# Shaping a small binder against a hemerythrin-like protein

Our target was a bacterial protein with a hemerythrin-like domain, and the sequence used may cover just one domain of it. The site lay mostly on helices, where leucines and valines sat among long, charged arginine and lysine side chains.

The target's sequence was: MTAKRFVWDDSYSVKVPSIDEQHKKFFDITNQILDIIENTRSPDVKNSLILAVVELGRYALYHLSYEEECIFKFQCTECSDHPLSHDYYRKKVKEYLKQVRDKKTDIFVLAEEVAVFSREWLSKHIAAKDREYIPCMTRNKA

The starting minibinder, 63 residues long, was: MTEIAKALQAYLRRRARESRLSPAELVEEQKQILIELKKNYSGDEISELTDVVIQELINLFDQ

Here is the predicted structure of the unmutated complex.
């Protein structure tokens, strides 16, 4: 089963260009994983999927830390529980990365789960938690 | 574990411990290492080196 791809529109904007760019990149990574799954002609497809899940994990660490640093830097007191929401996703990504290393893992099943879960989590996170920092970051011209 | 894998592990751990590096700098370094590994290694060698990178990334999530 292959999930639909994410398509950006302005409703996802959090009014902070650097964060919008990172959200777009994160969604692109989820789309790339799904594209690799559908294009299974390469003899190296399993290795490509492993590296794509690793790239998602690395980008997740970067992006979540970036948002937290912005919230701290601009003293966005409205967002004190934002890191707790990130902790949930960090735990999921860490579990996925451990599964990538497990030789019993079906990388096609795992990679699709990673891509779909991450896209859905990020979409909900943007619509809810990321909205909370917009006033603070706009005020500070972040 | 091969000597090259041990060297990669030590390097990645040292980079992760340096207090002045941002997450972006660490992620970019690991990305460049993976690109270079694909050019120079294959088969069991790339699998072992990739495992090292994955474990050190997992370790970053524990900070």
């Amino acid at each position: 089963m292959t999930a639909k791809r994410f398509v950006w529109d302005d409703s996802y904007s959090v009014k902070v260009p650097s964060i919008d760019e990172q959200h777009k990149k994160f969604f692109d990574i989820t789309n790339q994983i799904l594209d690799i799954i559908e294009n299974t002609r390469s003899p190296d497809v399993k290795n490509s999927l492993i590296l794509a899940v690793v790239e998602l994990g690395r980008y997740a660490l970067y992006h979540l830390s970036y948002e937290e640093e912005c919230i701290f830097k601009f003293q966005c007191t409205e967002c004190s529980d934002h890191p707790l929401s990130h902790d949930y996703y960090r735990k999921k990504v860490k579990e996925y990365l451990k599964q990538v290393r497990d030789k019993k893992t079906d990388i096609f099943v795992l990679a699709e789960e990673v891509a779909v879960f991450s896209r859905e989590w990020l979409s909900k996170h943007i619509a809810a938690k990321d909205r909370e920092y917009i006033p603070c970051m706009t005020r500070n011209k972040a | 574990m091969t000597e090259i894998a041990k060297a990669l592990q030590a390097y990645l751990r040292r980079r992760a411990r340096e207090s002045r590096l941002s997450p972006a700098e660490l992620v970019e370094e690991q990305k460049q290492i993976l690109i270079e590994l694909k050019k120079n290694y294959s088969g069991d060698e790339i699998s072992e080196l990739t495992d090292v990178v994955i474990q050190e990334l997992i370790n970053l999530f524990d900070q």

Nothing here was measured in an experiment; structures and binding outcomes alike were predicted by computation.

The binder faced the site with its second and third helices. Helix 2 lay against the target's L51, R58 and Y62, while helix 3 covered the target's L61 and the surface from R90 to R101. In each round, a variant of the running best was ranked against it.

## The surface around the target's L97

Round one paired K38R in helix 2 with I58Q in helix 3. When these edits went into the binder, predicted affinity for the target fell sharply. The binder's K38 had rested on the target's L51, and its I58 on the target's K94, L97 and K98. The variant could not be placed reliably, so we had no new contacts to inspect. A polar amide may be a poor substitute for isoleucine against a leucine and two lysine stems, but either edit could have been responsible. Neither was kept.

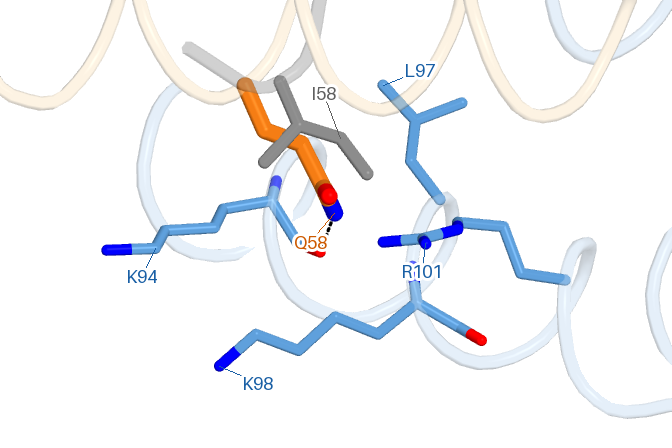
The binder's I58Q edit near the target's K94, L97, K98 and R101, with the old side chain gray, the new one orange and target residues blue. Each close-up shows one of several predicted models, with close polar atoms joined by dashes; the text counts only contacts that most of the models share.

In round two, introducing I54L and L60M into helix 3 left predicted affinity about unchanged. Leucine at 54 kept the isoleucine's contacts with the target's V54, L97 and R101 and added V100, while methionine at 60 lay on the target's L61 as leucine had. The binder's I58 also reached the target's R101. Trading one greasy side chain for another apparently preserved the fit, and the extra contacts brought no clear benefit. The starting design remained the running best.

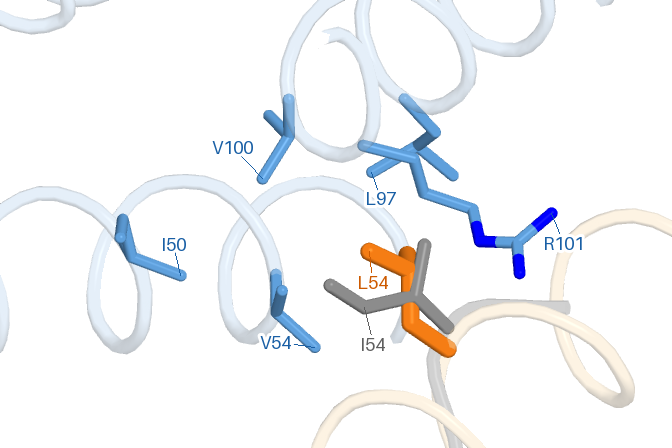
The binder's I54L edit beside the target's I50, V54, L97, V100 and R101.

Round three brought D51S and F61Y, also in helix 3, and this variant gained predicted affinity. The binder's D51 had only grazed the target's R101, whereas serine made hydrogen bonds to it, including one through backbone. Tyrosine kept the phenylalanine's contacts with the target's L61, R90, V93, K94 and L97, added G57, and hydrogen-bonded to the backbone of the target's G57 and L61. Well-placed hydroxyl groups could explain the gain, though this round could not divide the credit. Both edits were carried forward.

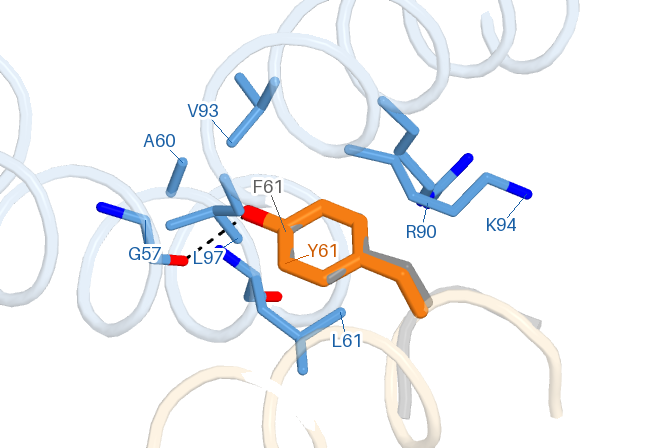
The binder's F61Y edit among the target's G57, L61, R90, V93, K94 and L97.

## The patch around the target's R58 and L61

Round four tried L57D in helix 3, and it seemed from the prediction that this variant bound far less strongly than the running best. The leucine had nestled against the target's G57, R58 and L97; with aspartate, no dependable bound arrangement emerged. You might expect an acid to suit the nearby arginine, but the cost of stripping water from a charge in a greasy spot probably outweighed any attraction. The edit was dropped.

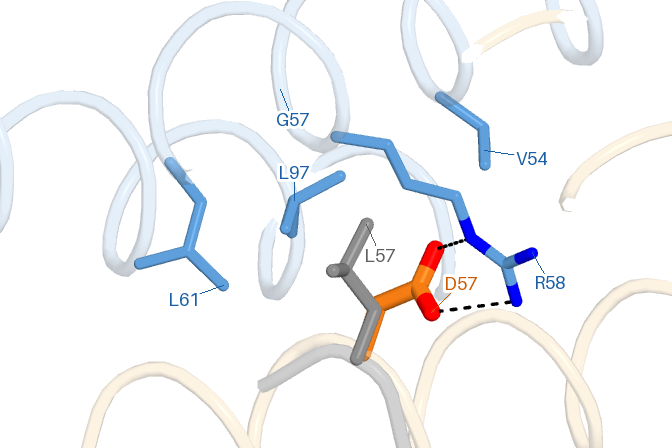
The binder's L57D edit with the target's V54, G57, R58, L61 and L97.

Round five combined Q30S in helix 2 with L60M in helix 3. The predicted binding outcome, compared with the running best, was a large loss. The binder's Q30 had merely brushed the target's R58, its L60 had leaned on the target's L61, and the variant's position on the target was uncertain. L60M had been tolerated in round two, which cast some suspicion on Q30S, but so faint a contact did not explain the loss. Both edits were discarded.

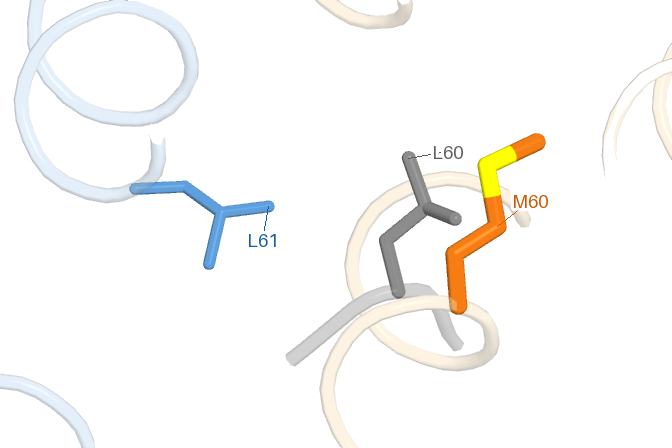
The binder's L60M edit beside the target's L61, with the variant laid onto the earlier design's pose.

Round six made A24V in helix 2 and Y61T in helix 3. Relative to the running best, the pair weakened the modelled association. Alanine had hardly reached the target's Y62, while valine packed against Y62, S65, Y66 and E69 on the target. Threonine, however, lost the tyrosine's hydrogen bonds and touched only the target's L61 and K94. The likely reading was that new packing at 24 could not make up for removing a broad aromatic ring. The running best stood.

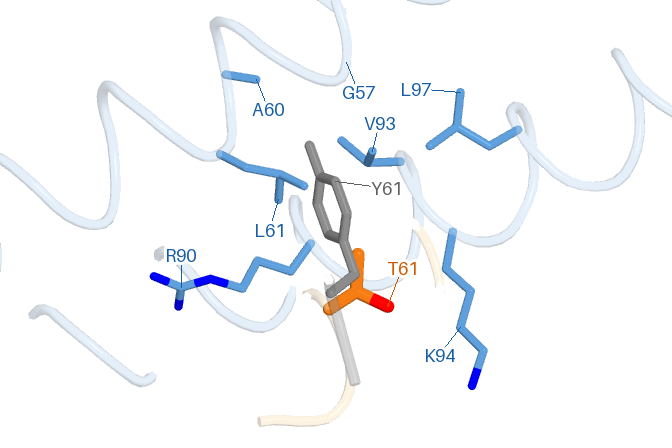
The binder's Y61T edit among the target's G57, L61, R90, V93, K94 and L97.

## The edge at the target's N47

In round seven, when I46Q went into helix 3, predicted affinity rose. Isoleucine had scarcely touched the target's N47, and glutamine formed a hydrogen bond with it. Two amides can donate to and accept from each other, which plausibly helped in this design, even as the binder's L34 and I54 lost their respective contacts with the target's V54 and V100. Q46 joined the running best.

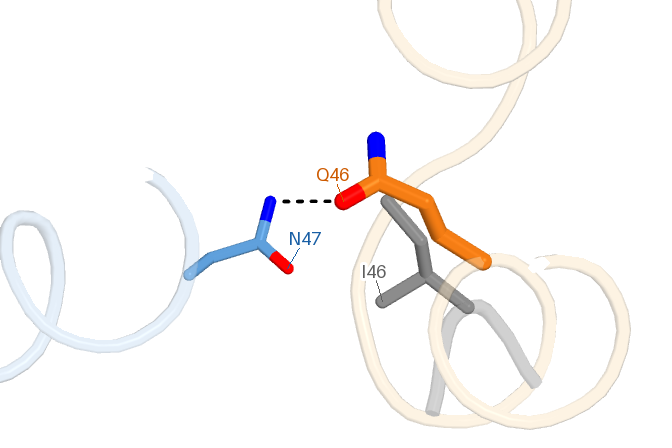
The binder's I46Q edit next to the target's N47.

In round eight, introducing Q46G and S47E into the binder greatly decreased its predicted affinity. Glycine removed the side chain that had bonded to the target's N47, while the binder's S47 had made no lasting contact. The variant had no convincing placement. Glycine tends to loosen helices, so the damage may have gone beyond one bond, although the new glutamate could also have contributed. Neither edit survived.

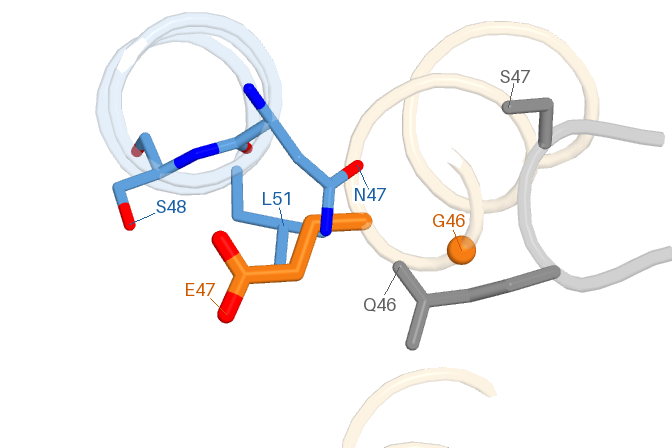
The binder's Q46G and S47E edits near the target's N47, S48 and L51, with the variant laid onto the earlier design's pose.

## The pocket by the target's V93 and the flank by its N47

Round nine's variant, carrying Q46L and Y61F, lost predicted affinity. Leucine only skimmed the target's N47, where glutamine had made a hydrogen bond. Phenylalanine still filled the pocket, but no longer touched the target's G57 or bonded to the backbone there. Each edit removed polar contacts, so either might have mattered, and the running best stayed as it was.

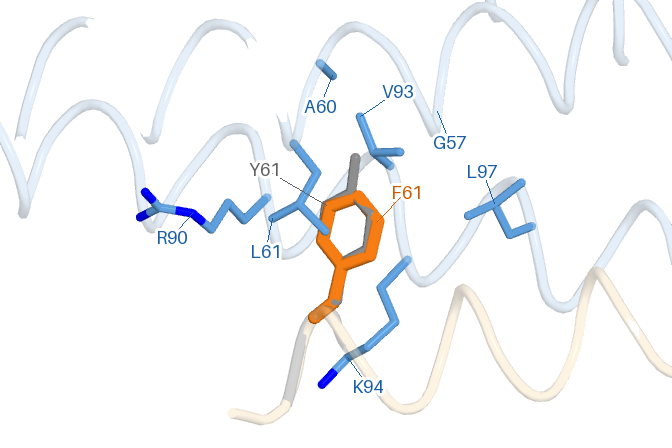
The binder's Y61F edit with the target's G57, L61, R90, V93, K94 and L97.

Round ten tested Y61F alone, and this variant appeared, as modelled, to bind less strongly than the running best. The ring kept most of its packing but lost the target's K94, along with the hydrogen bonds to the backbone of the target's G57 and L61. A backbone hydrogen bond between the binder's V27 and the target's R58 went too. The two side chains differ only by a hydroxyl, so its bonds probably did useful work. Tyrosine was retained.

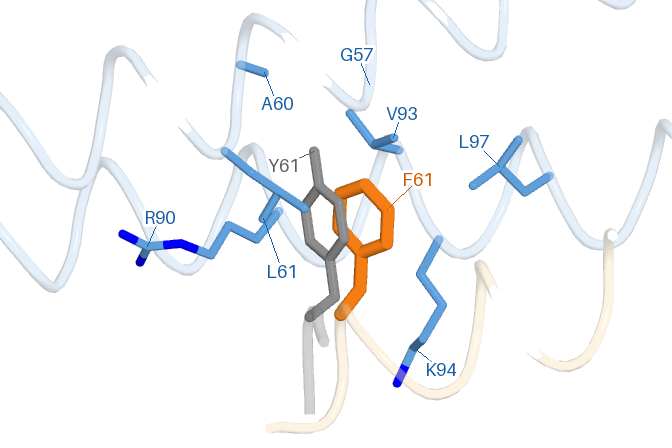
The binder's Y61F edit, shown among the target's G57, A60, L61, R90, V93, K94 and L97.

Round eleven combined K38M with Y61F, and against the running best the predicted binding outcome was a gain. Lysine had packed only against the target's L51, whereas methionine spread across the target's N47, I50 and L51. Phenylalanine kept the ring's packing without the hydrogen bonds. Contacts also shifted along helix 2, where E28 took over from K31 in packing on the target's R58.

Because Y61F alone had hurt the same design, we could credit K38M. A flexible, uncharged side chain presumably suited that largely nonpolar patch better than lysine did. Both edits were carried forward.

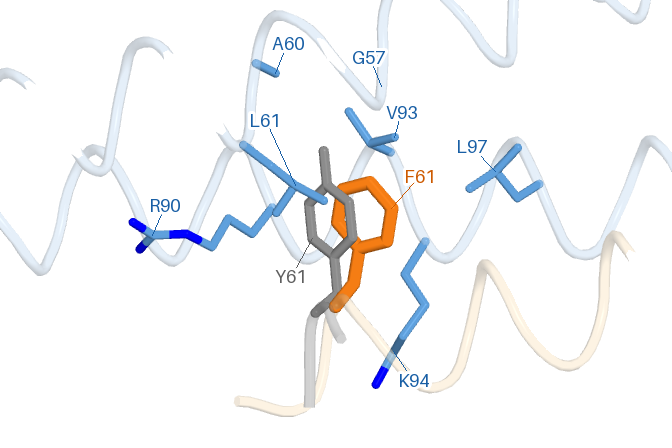
The binder's Y61F edit surrounded by the target's G57, L61, R90, V93, K94 and L97.

## The face around the target's E55

Round twelve placed A24E and K31H in helix 2. Relative to the running best, they greatly weakened the predicted association. Glutamate at 24 stayed on the target's L61 but exchanged packing on its Y62 for a hydrogen bond to its S65. The binder's K31 had lain across the target's V54 and E55, forming a salt bridge with E55 despite the nearby positive charge of the target's R58. Histidine kept that packing, added the target's R58 and bonded to the backbone of its L51, but lost the salt bridge. Those new contacts may have been worth less than the old ones. Neither edit was kept.

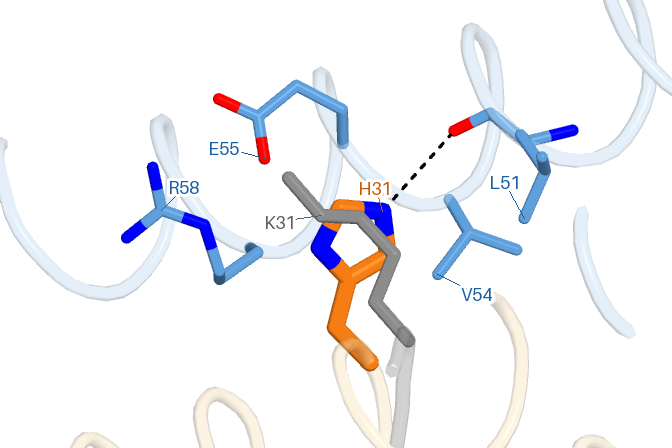
The binder's K31H edit facing the target's L51, V54, E55 and R58.

In round thirteen, when K31L and I54K went into the binder, expected affinity fell steeply, and the variant could not be seated with any certainty. Leucine at 31 had no charge to pair with the target's E55. Lysine at 54 put a positive charge where isoleucine had met the target's L97, V100 and positively charged R101. Either mismatch could have caused the loss, and the pair was set aside.

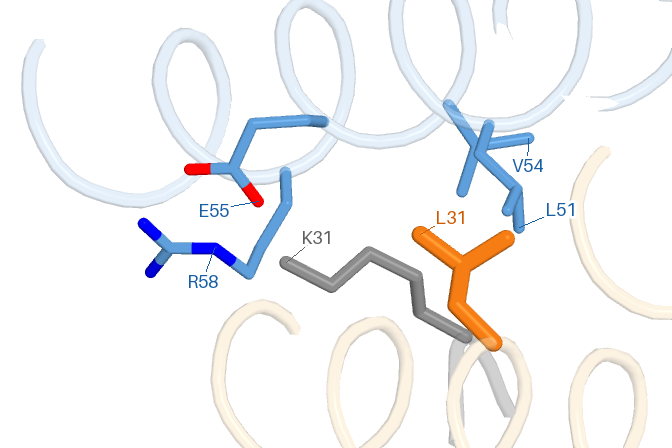
The binder's K31L edit near the target's L51, V54, E55 and R58, with the variant laid onto the earlier design's pose.

Round fourteen's variant, with K31N and I35V in helix 2, lost a great deal of predicted affinity. Valine at 35 still touched the target's L51, as isoleucine had. The short, neutral asparagine at 31 made only glancing contact with the target's L51, E55 and R58. Every replacement of K31 had thus accompanied a large loss, suggesting that its reach and charge mattered, although it was never edited alone. The running best was unchanged.

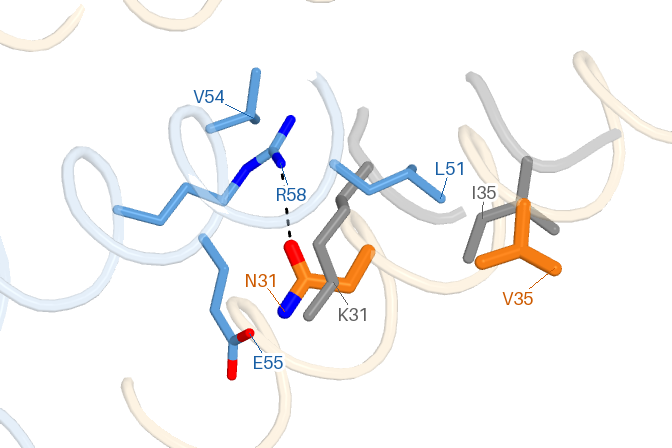
The binder's K31N and I35V edits beside the target's L51, V54, E55 and R58.

## The middle and the ends of the site

Round fifteen made Q46L and L57V in helix 3, and the prediction suggested that this variant bound more strongly than the running best. Leucine at 46 gave up the hydrogen bond to the target's N47 for a faint touch. The binder's L57 had by then been resting on the target's V54, and valine only just reached the target's L97. The contacts did not explain this gain, and neither edit could claim it alone. Both were carried forward, so the bond to the target's N47 was evidently dispensable in this combination.

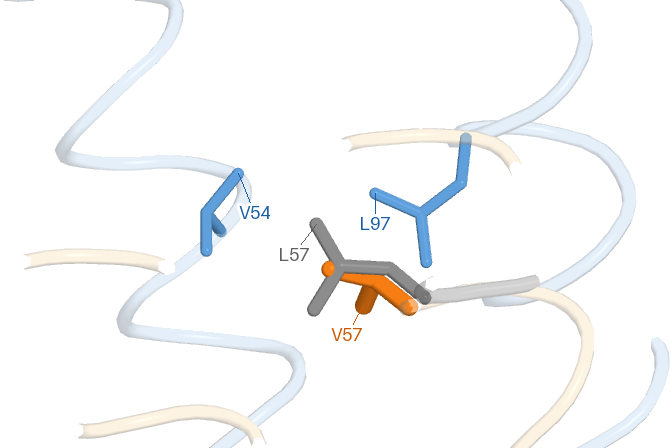
The binder's L57V edit with the target's V54 and L97.

Round sixteen paired M38Q in helix 2 with D62P near the end of helix 3. With the running best as the comparison, the computed binding outcome was a heavy loss. The binder's M38 had covered the target's N47, I50 and L51, and its D62 had formed a salt bridge with the target's K94. No trustworthy complex emerged for the variant. Glutamine brought polarity to a greasy patch, while proline removed a charge and may have distorted the helix; either might have sufficed. Both were rejected.

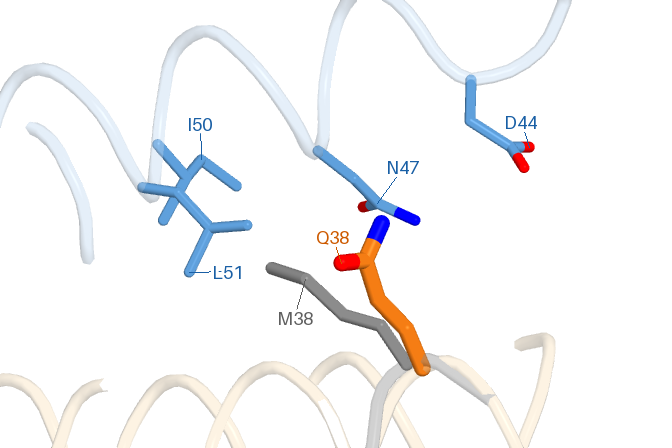
The binder's M38Q edit near the target's D44, N47, I50 and L51, with the variant laid onto the earlier design's pose.

## The whole interface

The best design overall came from round fifteen and differed from the start by K38M, I46L, D51S and L57V. It ranked far above the starting design, and its interface was predicted with confidence.

Its sequence was: MTEIAKALQAYLRRRARESRLSPAELVEEQKQILIELMKNYSGDELSELTSVVIQEVINLFDQ

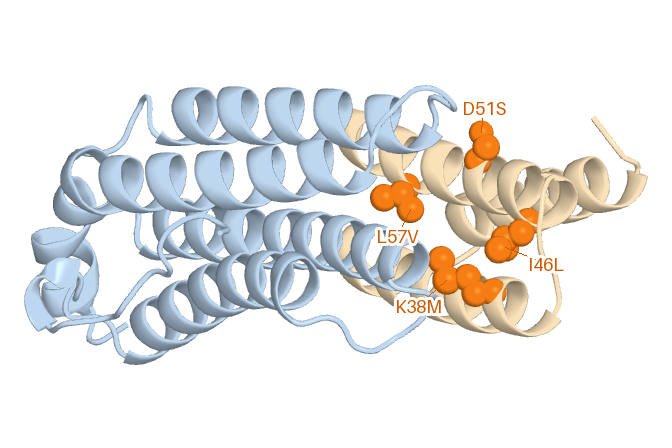
The whole final complex, with the target pale blue, the binder pale orange and the side chains that differ from the start as orange spheres.

So what did this target want from a binder? On helix 2, the predictions favored methionine at 38 against the target's I50 and L51, with the binder's L34 and I35 also covering L51. They favored keeping lysine at 31, long enough to lie across the target's V54 and pair with its E55.

On helix 3, they favored nonpolar side chains at 54 and 58 around the target's L97, leucine or valine at 57, and an aromatic ring at 61. Tyrosine beat phenylalanine there in the direct comparison, even though the best design carried phenylalanine. Polar contacts framed that core, with the binder's S51 and Q55 bonding to the target's R101 and the binder's D62 pairing with the target's K94. At binder position 46, both glutamine and leucine appeared in improved designs.

The clearest thing the predictions disfavored was aspartate at binder position 57. With less certainty, because the edits came in pairs, they also argued against polar or charged replacements at 38, 54 and 58, a small side chain at 61, replacing Q30 or K31, and glycine or proline in helix 3.